# Mutating a nanobody against 4a-hydroxytetrahydrobiopterin dehydratase

A histidine on one strand of 4a-hydroxytetrahydrobiopterin dehydratase, from a Betaproteobacteria bacterium, lay where the binding loops (CDRs) of a designed nanobody converged. All structures and binding effects here were computed, so experiments might tell a different story.

Target sequence: MTANLKQSIDPNVFVDRLQAALSSMEIHNQAWRIRDTGTMIERHFHFADFRSGFAFMAHMALFSEHLDHHPSWTQDYKNLLITLQTHDLGGLSELDLQWAVEAERLFCTNTR

Starting nanobody: EVQLVESGGGLVQAGGSLRLSCVASGITVSNNEFAWYRQPPGNERDWVATIDPDREYYADSVKGRFTVSRDNAKNTLYLQMNSLEPEDTATYYCWDYDREIWGQGTLVTVSS

The predicted pose of the binder on its target:
Amino acid sequence: MTANLKQSIDPNVFVDRLQAALSSMEIHNQAWRIRDTGTMIERHFHFADFRSGFAFMAHMALFSEHLDHHPSWTQDYKNLLITLQTHDLGGLSELDLQWAVEAERLFCTNTR
Amino acid sequence: EVQLVESGGGLVQAGGSLRLSCVASGITVSNNEFAWYRQPPGNERDWVATIDPDREYYADSVKGRFTVSRDNAKNTLYLQMNSLEPEDTATYYCWDYDREIWGQGTLVTVSS
């Protein structure tokens, strides 16, 4: 049986799994931060212009609908601050991981 | 070859101030985008501030206490840190968004 997508993941395991997934895609950053004693994960992106940040958000909004899992985020001009959690669990799950991986894939591909 | 070299770290008492420098070579600091990040002992890198040609951006935890700036004549970025708290203890890195390179970091220790 594969992992339950809405099952809580220990924060240390979550970080290790995220880093492994990003490394398999040749993405070598440490830009995701655990927040609120392991219940949330946070990422800051900076874009070359407002339009690029908005386009990134549009893609991720559609992906969020596909997953039925949505971030909390704030765009301030060229900056985008994202927080993720699985509210029902009060923590992190596979859904947060899948969302984070897709965000990094998109950022690496489209903004370079 | 583009390089970033941080300096100015050290031991400072809580409530004190410190100015960090990031000297760039191989790229000019004018008209480019840079950030300061910090990595507390045993934790992930945490975004602190970003400077681009249009604006400066700050993490909520440092707003009003930290100021990012640049000196184009010296090809140097600065992070002025005031009202330092023990929670500001970290290795501070500068980051070049365009070339996606880090500096080697400078350690700041804030004693209570």

That histidine was target H46. Nearby, the nanobody's CDR2 reached target D76, Y77, K78 and N79, while its framework met target R33 and H44. Numbering is sequential along each chain, and residues belong to the nanobody unless marked as the target's. Each candidate was built on the current lead, the best design up to that point.

## Candidate 1: D52→S, Y97→R, E100→I

D52 in CDR2 hydrogen-bonded to target H46 and formed a salt bridge with target K78. In CDR3, Y97 rested against the same histidine, while E100 had no lasting contact. Predicted affinity decreased sharply, and no reliable binding pose emerged. Losing the contacts of D52 or Y97 may have contributed.

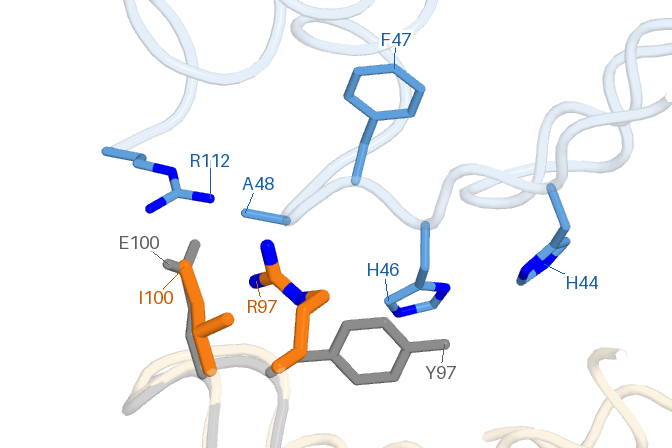
Y97→R and E100→I are overlaid on the earlier pose, with old side chains gray, new ones orange and target residues, including H44 and H46, blue. The close-ups each come from a single predicted structure, whose polar contacts are dashed; only those that persist from model to model count as bonds in the text.

## Candidate 2: R55→T, Y57→F, E100→G

In CDR2, R55 paired with target D76 and leaned on target Y77, and Y57 touched target H46 and N79. E100 had no steady partner. The trio was predicted to destabilize the complex severely, leaving its arrangement uncertain. Threonine cannot replace arginine's salt bridge, which is one possible cause.

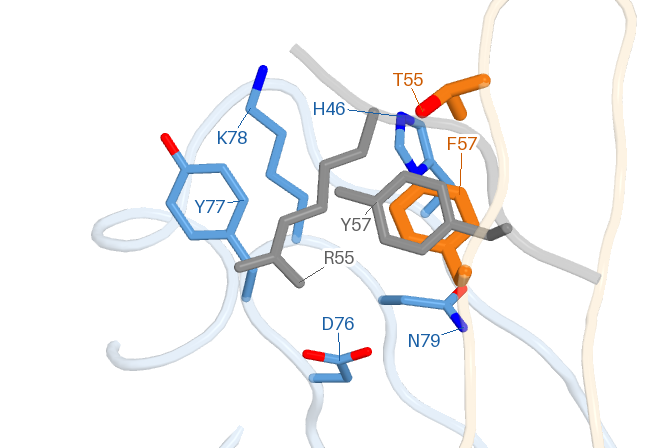
Y57→F and R55→T appear with target H46, D76, Y77 and N79.

## Candidate 3: Y97→R

Here only Y97, the CDR3 contact with target H46, changed. A large decrease in predicted affinity followed, with no dependable pose. The tyrosine probably suited the histidine's ring better than a flexible, charged chain did.

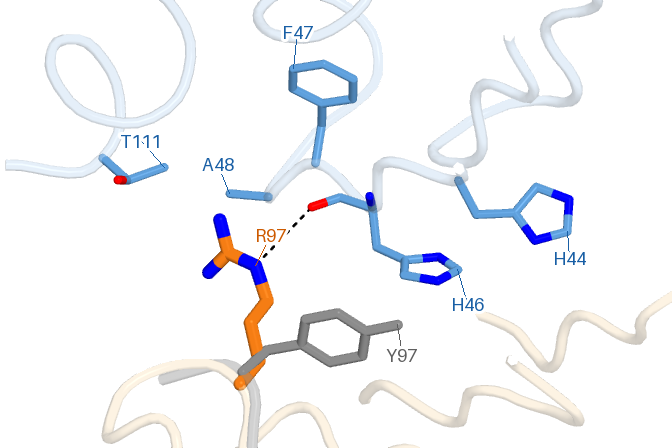
Y97→R is shown beside target H44, H46, F47 and A48.

## Candidate 4: D54→T, Y97→F

D54 in CDR2 touched target Y77 and formed a salt bridge with target K78, while Y97 lay against target H46. Predicted affinity decreased steeply, and the nanobody could not be placed with confidence. The missing charge, the missing tyrosine hydroxyl or both could have been responsible.

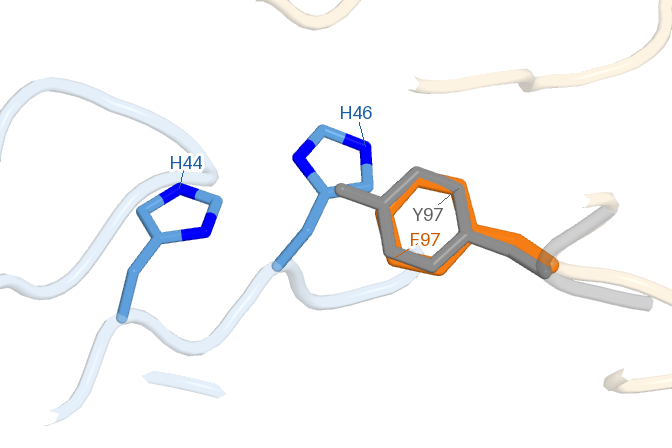
Y97→F is overlaid on the earlier pose near target H44 and H46.

## Candidate 5: E33→Y, T50→S, R55→Y

E33 in CDR1 and T50 in CDR2 both contacted target H46, and R55 engaged target D76 and Y77. These mutations were predicted to destabilize the complex greatly. No clear pose remained, perhaps because of crowding at the histidine or the loss of R55's charge.

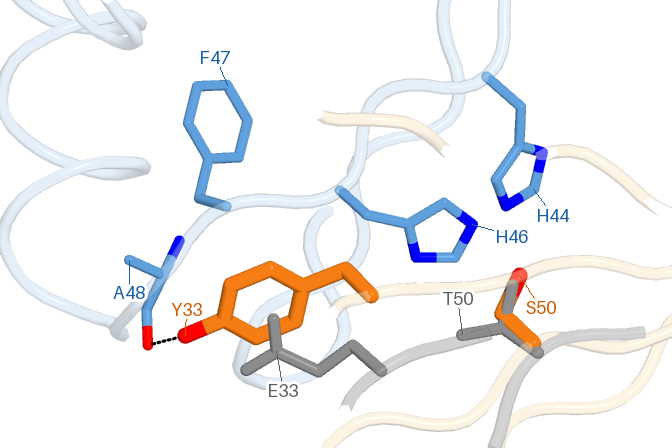
E33→Y and T50→S appear with target H44, H46, F47 and A48.

## Candidate 6: E33→D

E33, which rested on target H46, was shortened by one carbon. Predicted affinity increased, and this became the current lead. D33 kept the contact and hydrogen-bonded to the histidine, while D52 gave up its own bond there. The shorter chain likely positioned the same negative charge more favorably.

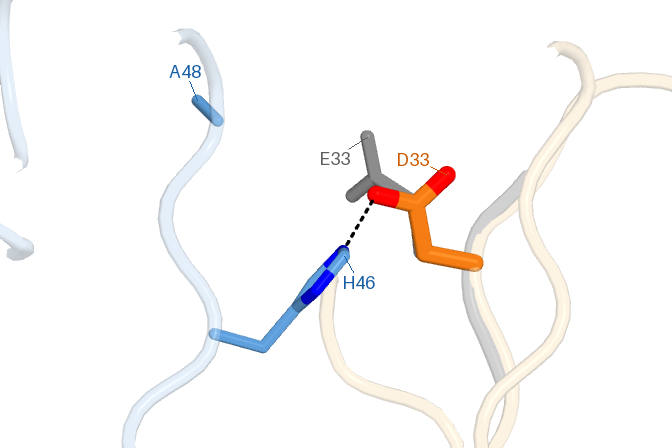
E33→D is shown beside target H46 and A48.

## Candidate 7: D54→P

Proline replaced D54, the partner of target Y77 and K78. The change was predicted to destabilize the complex. P54 made no lasting contact, and Y57 left target H46. Those losses, or a stiffened loop, apparently outweighed new salt bridges (D33 to target K78, D46 to target R35) and a hydrogen bond from Y57 to the backbone of target D76.

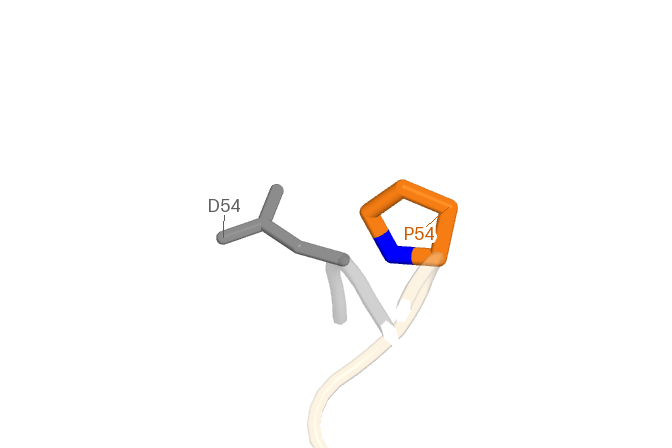
D54→P is shown with the old nanobody overlaid on the new pose.

## Candidate 8: Y97→R

Y97, still against target H46, became arginine again, now alongside D33. Predicted affinity decreased. R97 hydrogen-bonded to that histidine's backbone and touched target H46, F47 and A48, while W47 reached target N79. These added contacts did not explain the decline.

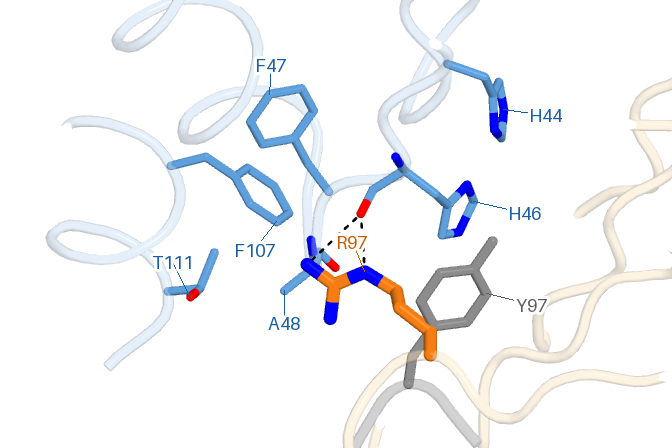
Y97→R appears among target H44, H46, F47 and A48.

## Candidate 9: D52→L, R55→H, Y97→S

D52 and R55 held salt bridges to target K78 and D76 respectively, and both D52 and Y97 touched target H46. Replacing them was predicted to destabilize the complex strongly. No trustworthy pose emerged, plausibly because charge pairing and an aromatic contact disappeared together.

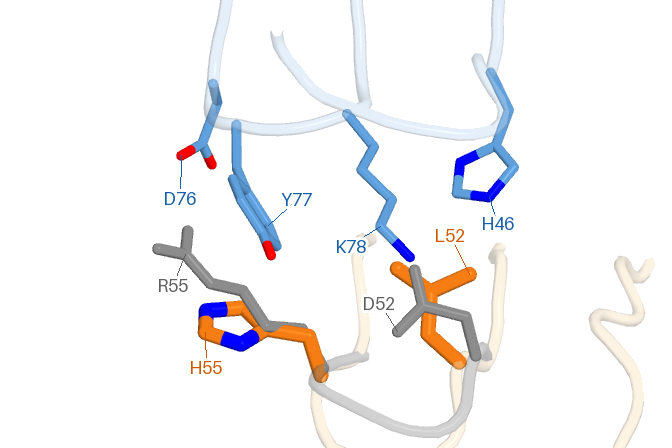
D52→L and R55→H are overlaid on the earlier pose near target H46, D76, Y77 and K78.

## Candidate 10: Y97→D

Aspartate took the place of Y97 beside target H46. The result was a decrease in predicted affinity. D97 only grazed the histidine, suggesting that it was too short to cover the surface tyrosine had.

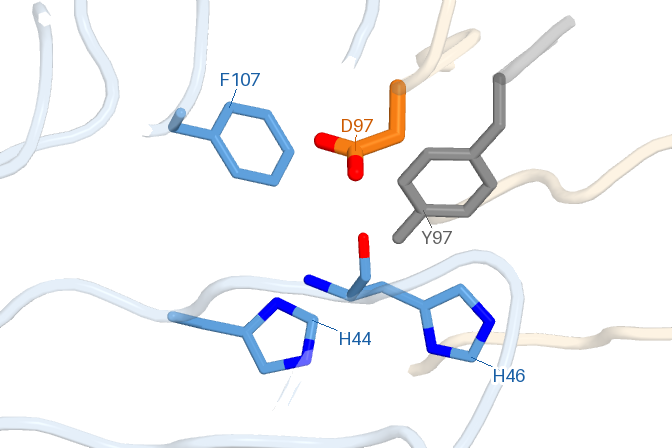
Y97→D is shown with target H44, H46 and F107.

## Candidate 11: T50→S, Y57→F

T50 and Y57 both touched target H46, and Y57 also met target N79. The pair was predicted to stabilize the complex and joined D33 in the current lead.

The pose shifted. S50 hydrogen-bonded to target N79, and F57 settled against target H44, D76, N79 and L81. D33 and D52 traded roles: D33 took the salt bridge to target K78, while D52 took the hydrogen bond to target H46 but stopped packing against it. The backbone of framework R45 also bonded to target R33. Trimming a methyl and a hydroxyl may have permitted this new fit, though neither mutation was tested alone.

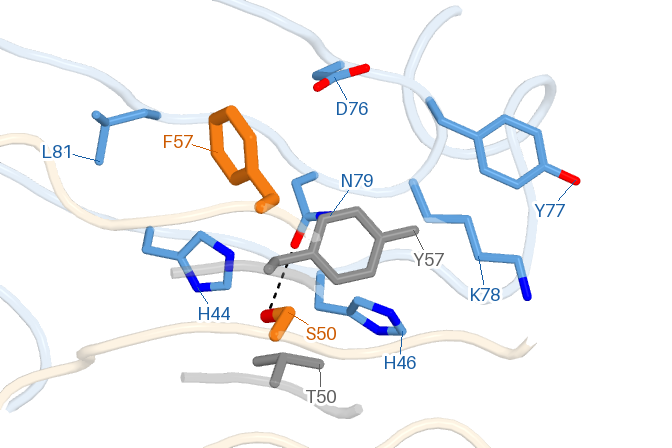
Y57→F and T50→S appear with target H44, H46, D76, N79 and L81.

## Candidate 12: F34→L, E56→T, D98→Y

F34 in CDR1 and D98 in CDR3 had no steady target partners, and E56 in CDR2 merely brushed target D76. Predicted affinity decreased. None of the replacements held a contact, so the interface offered little explanation.

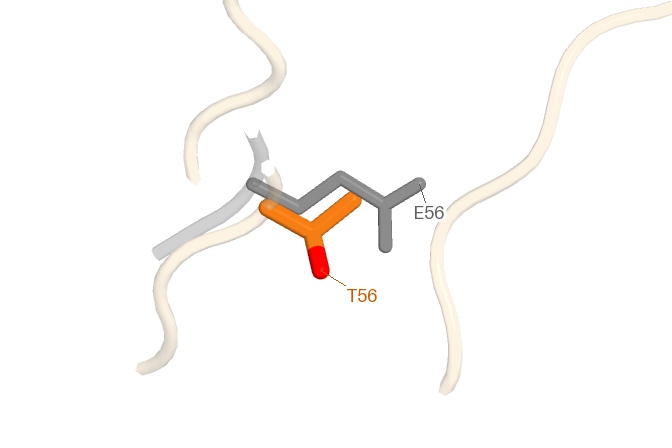
E56→T is shown with no target residue close enough to draw.

## Candidate 13: D33→E, D52→Y, F57→E

D33 engaged target H46 and K78, D52 bonded to that histidine, and F57 covered the patch around target N79 and L81. A severe destabilization was predicted, without a reliable pose. Tyrosine may have crowded the histidine, or E57 may have been repelled by target D76.

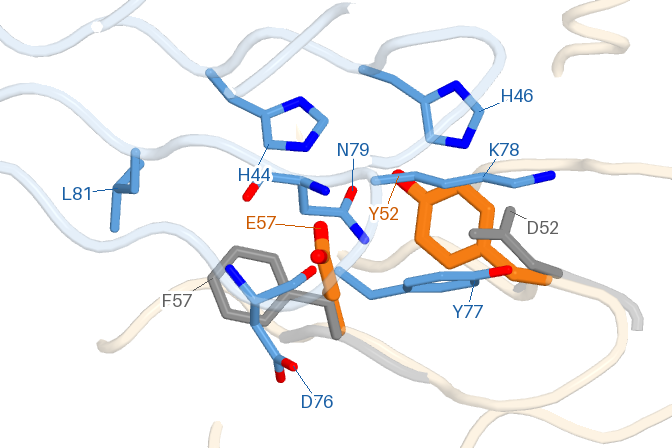
F57→E and D52→Y are overlaid on the earlier pose near target H46, D76, N79 and L81.

## Candidate 14: Y97→H

Y97's ring, lying on target H46, was exchanged for a smaller, more polar one. Predicted affinity decreased greatly, and the pose became uncertain. Simply having an aromatic ring here seemed insufficient.

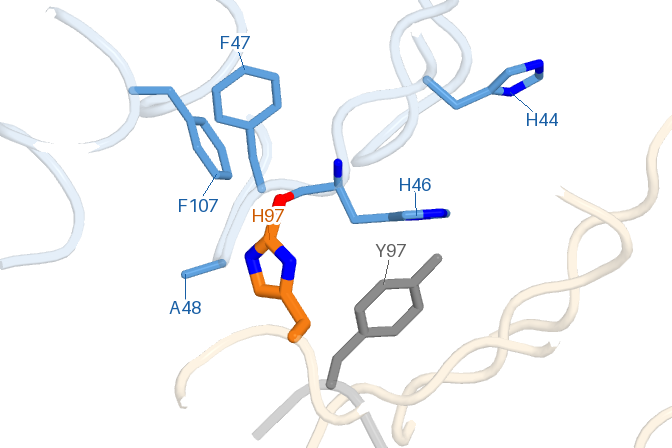
Y97→H is shown beside target H44, H46, F47 and A48.

## Candidate 15: P53→G, E56→T, F57→A

Within CDR2, P53 had no steady contact, E56 grazed target D76, and F57 lay across target H44, D76, N79 and L81. Predicted affinity increased, and all three mutations entered the current lead.

G53 still had no partner, T56 still grazed target D76, and A57 retained only target D76 and N79. However, D52 gained a hydrogen bond to target N79 and packing against target Y77 and K78. A more flexible, less bulky loop may have seated that aspartate better, but no single mutation could be credited.

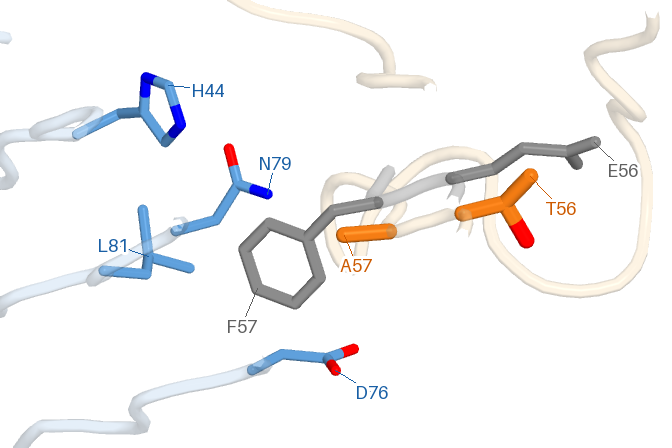
F57→A and E56→T appear with target H44, D76, N79 and L81.

## Candidate 16: S50→R, Y97→F

S50 hydrogen-bonded to target N79, and Y97 rested on target H46. Together, the replacements were predicted to destabilize the complex heavily, and no convincing pose emerged. Arginine may have been too large for serine's space, although the lost tyrosine hydroxyl could also have mattered.

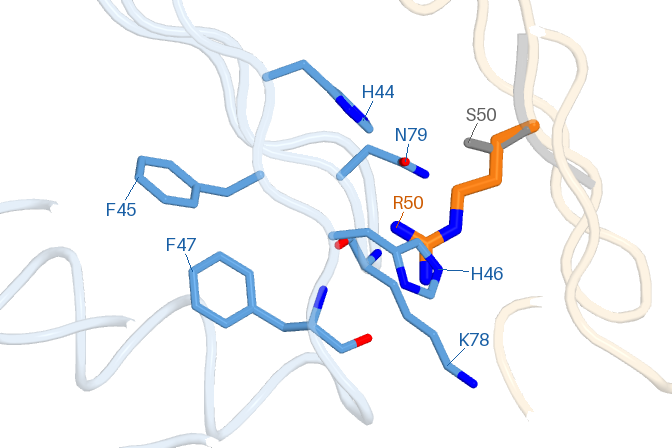
S50→R is overlaid on the earlier pose near target H44, H46, K78 and N79.

## The final design: E33→D, T50→S, P53→G, E56→T, Y57→A

Candidate 15 was the best overall, with far higher predicted affinity than the start and an interface modelled with moderate confidence.

Final nanobody: EVQLVESGGGLVQAGGSLRLSCVASGITVSNNDFAWYRQPPGNERDWVASIDGDRTAYADSVKGRFTVSRDNAKNTLYLQMNSLEPEDTATYYCWDYDREIWGQGTLVTVSS

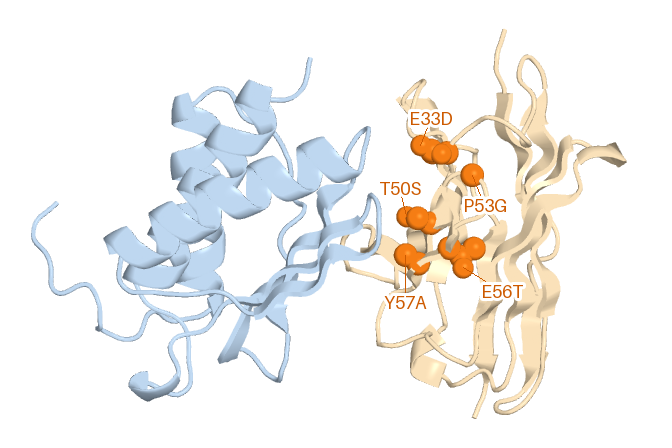
The final complex shows the target in pale blue, the nanobody in pale orange and the changed side chains as orange spheres.

## What this target wants from a binder

The predictions favored short acidic side chains and a tyrosine around target H46. D33 touched the histidine while pairing with target K78, D52 hydrogen-bonded to target H46 and N79, and Y97 supplied ring packing. Elsewhere in CDR2, they favored a small hydrogen-bonding serine at 50 and, alongside G53 and T56, alanine at 57.

Every lead kept the positive R55 against target D76 and Y77. Framework D46 ended up paired with target R33 and R35, despite the nearby negative charge of target E42, and W47 covered target H44, though neither framework position was varied.

The clearest thing to avoid was replacing Y97: arginine, aspartate and histidine each lowered predicted affinity alone, as did proline at 54. Changing D52 or R55, or adding bulk at 33 or 50, was also disfavored, but those warnings came only from combined mutations.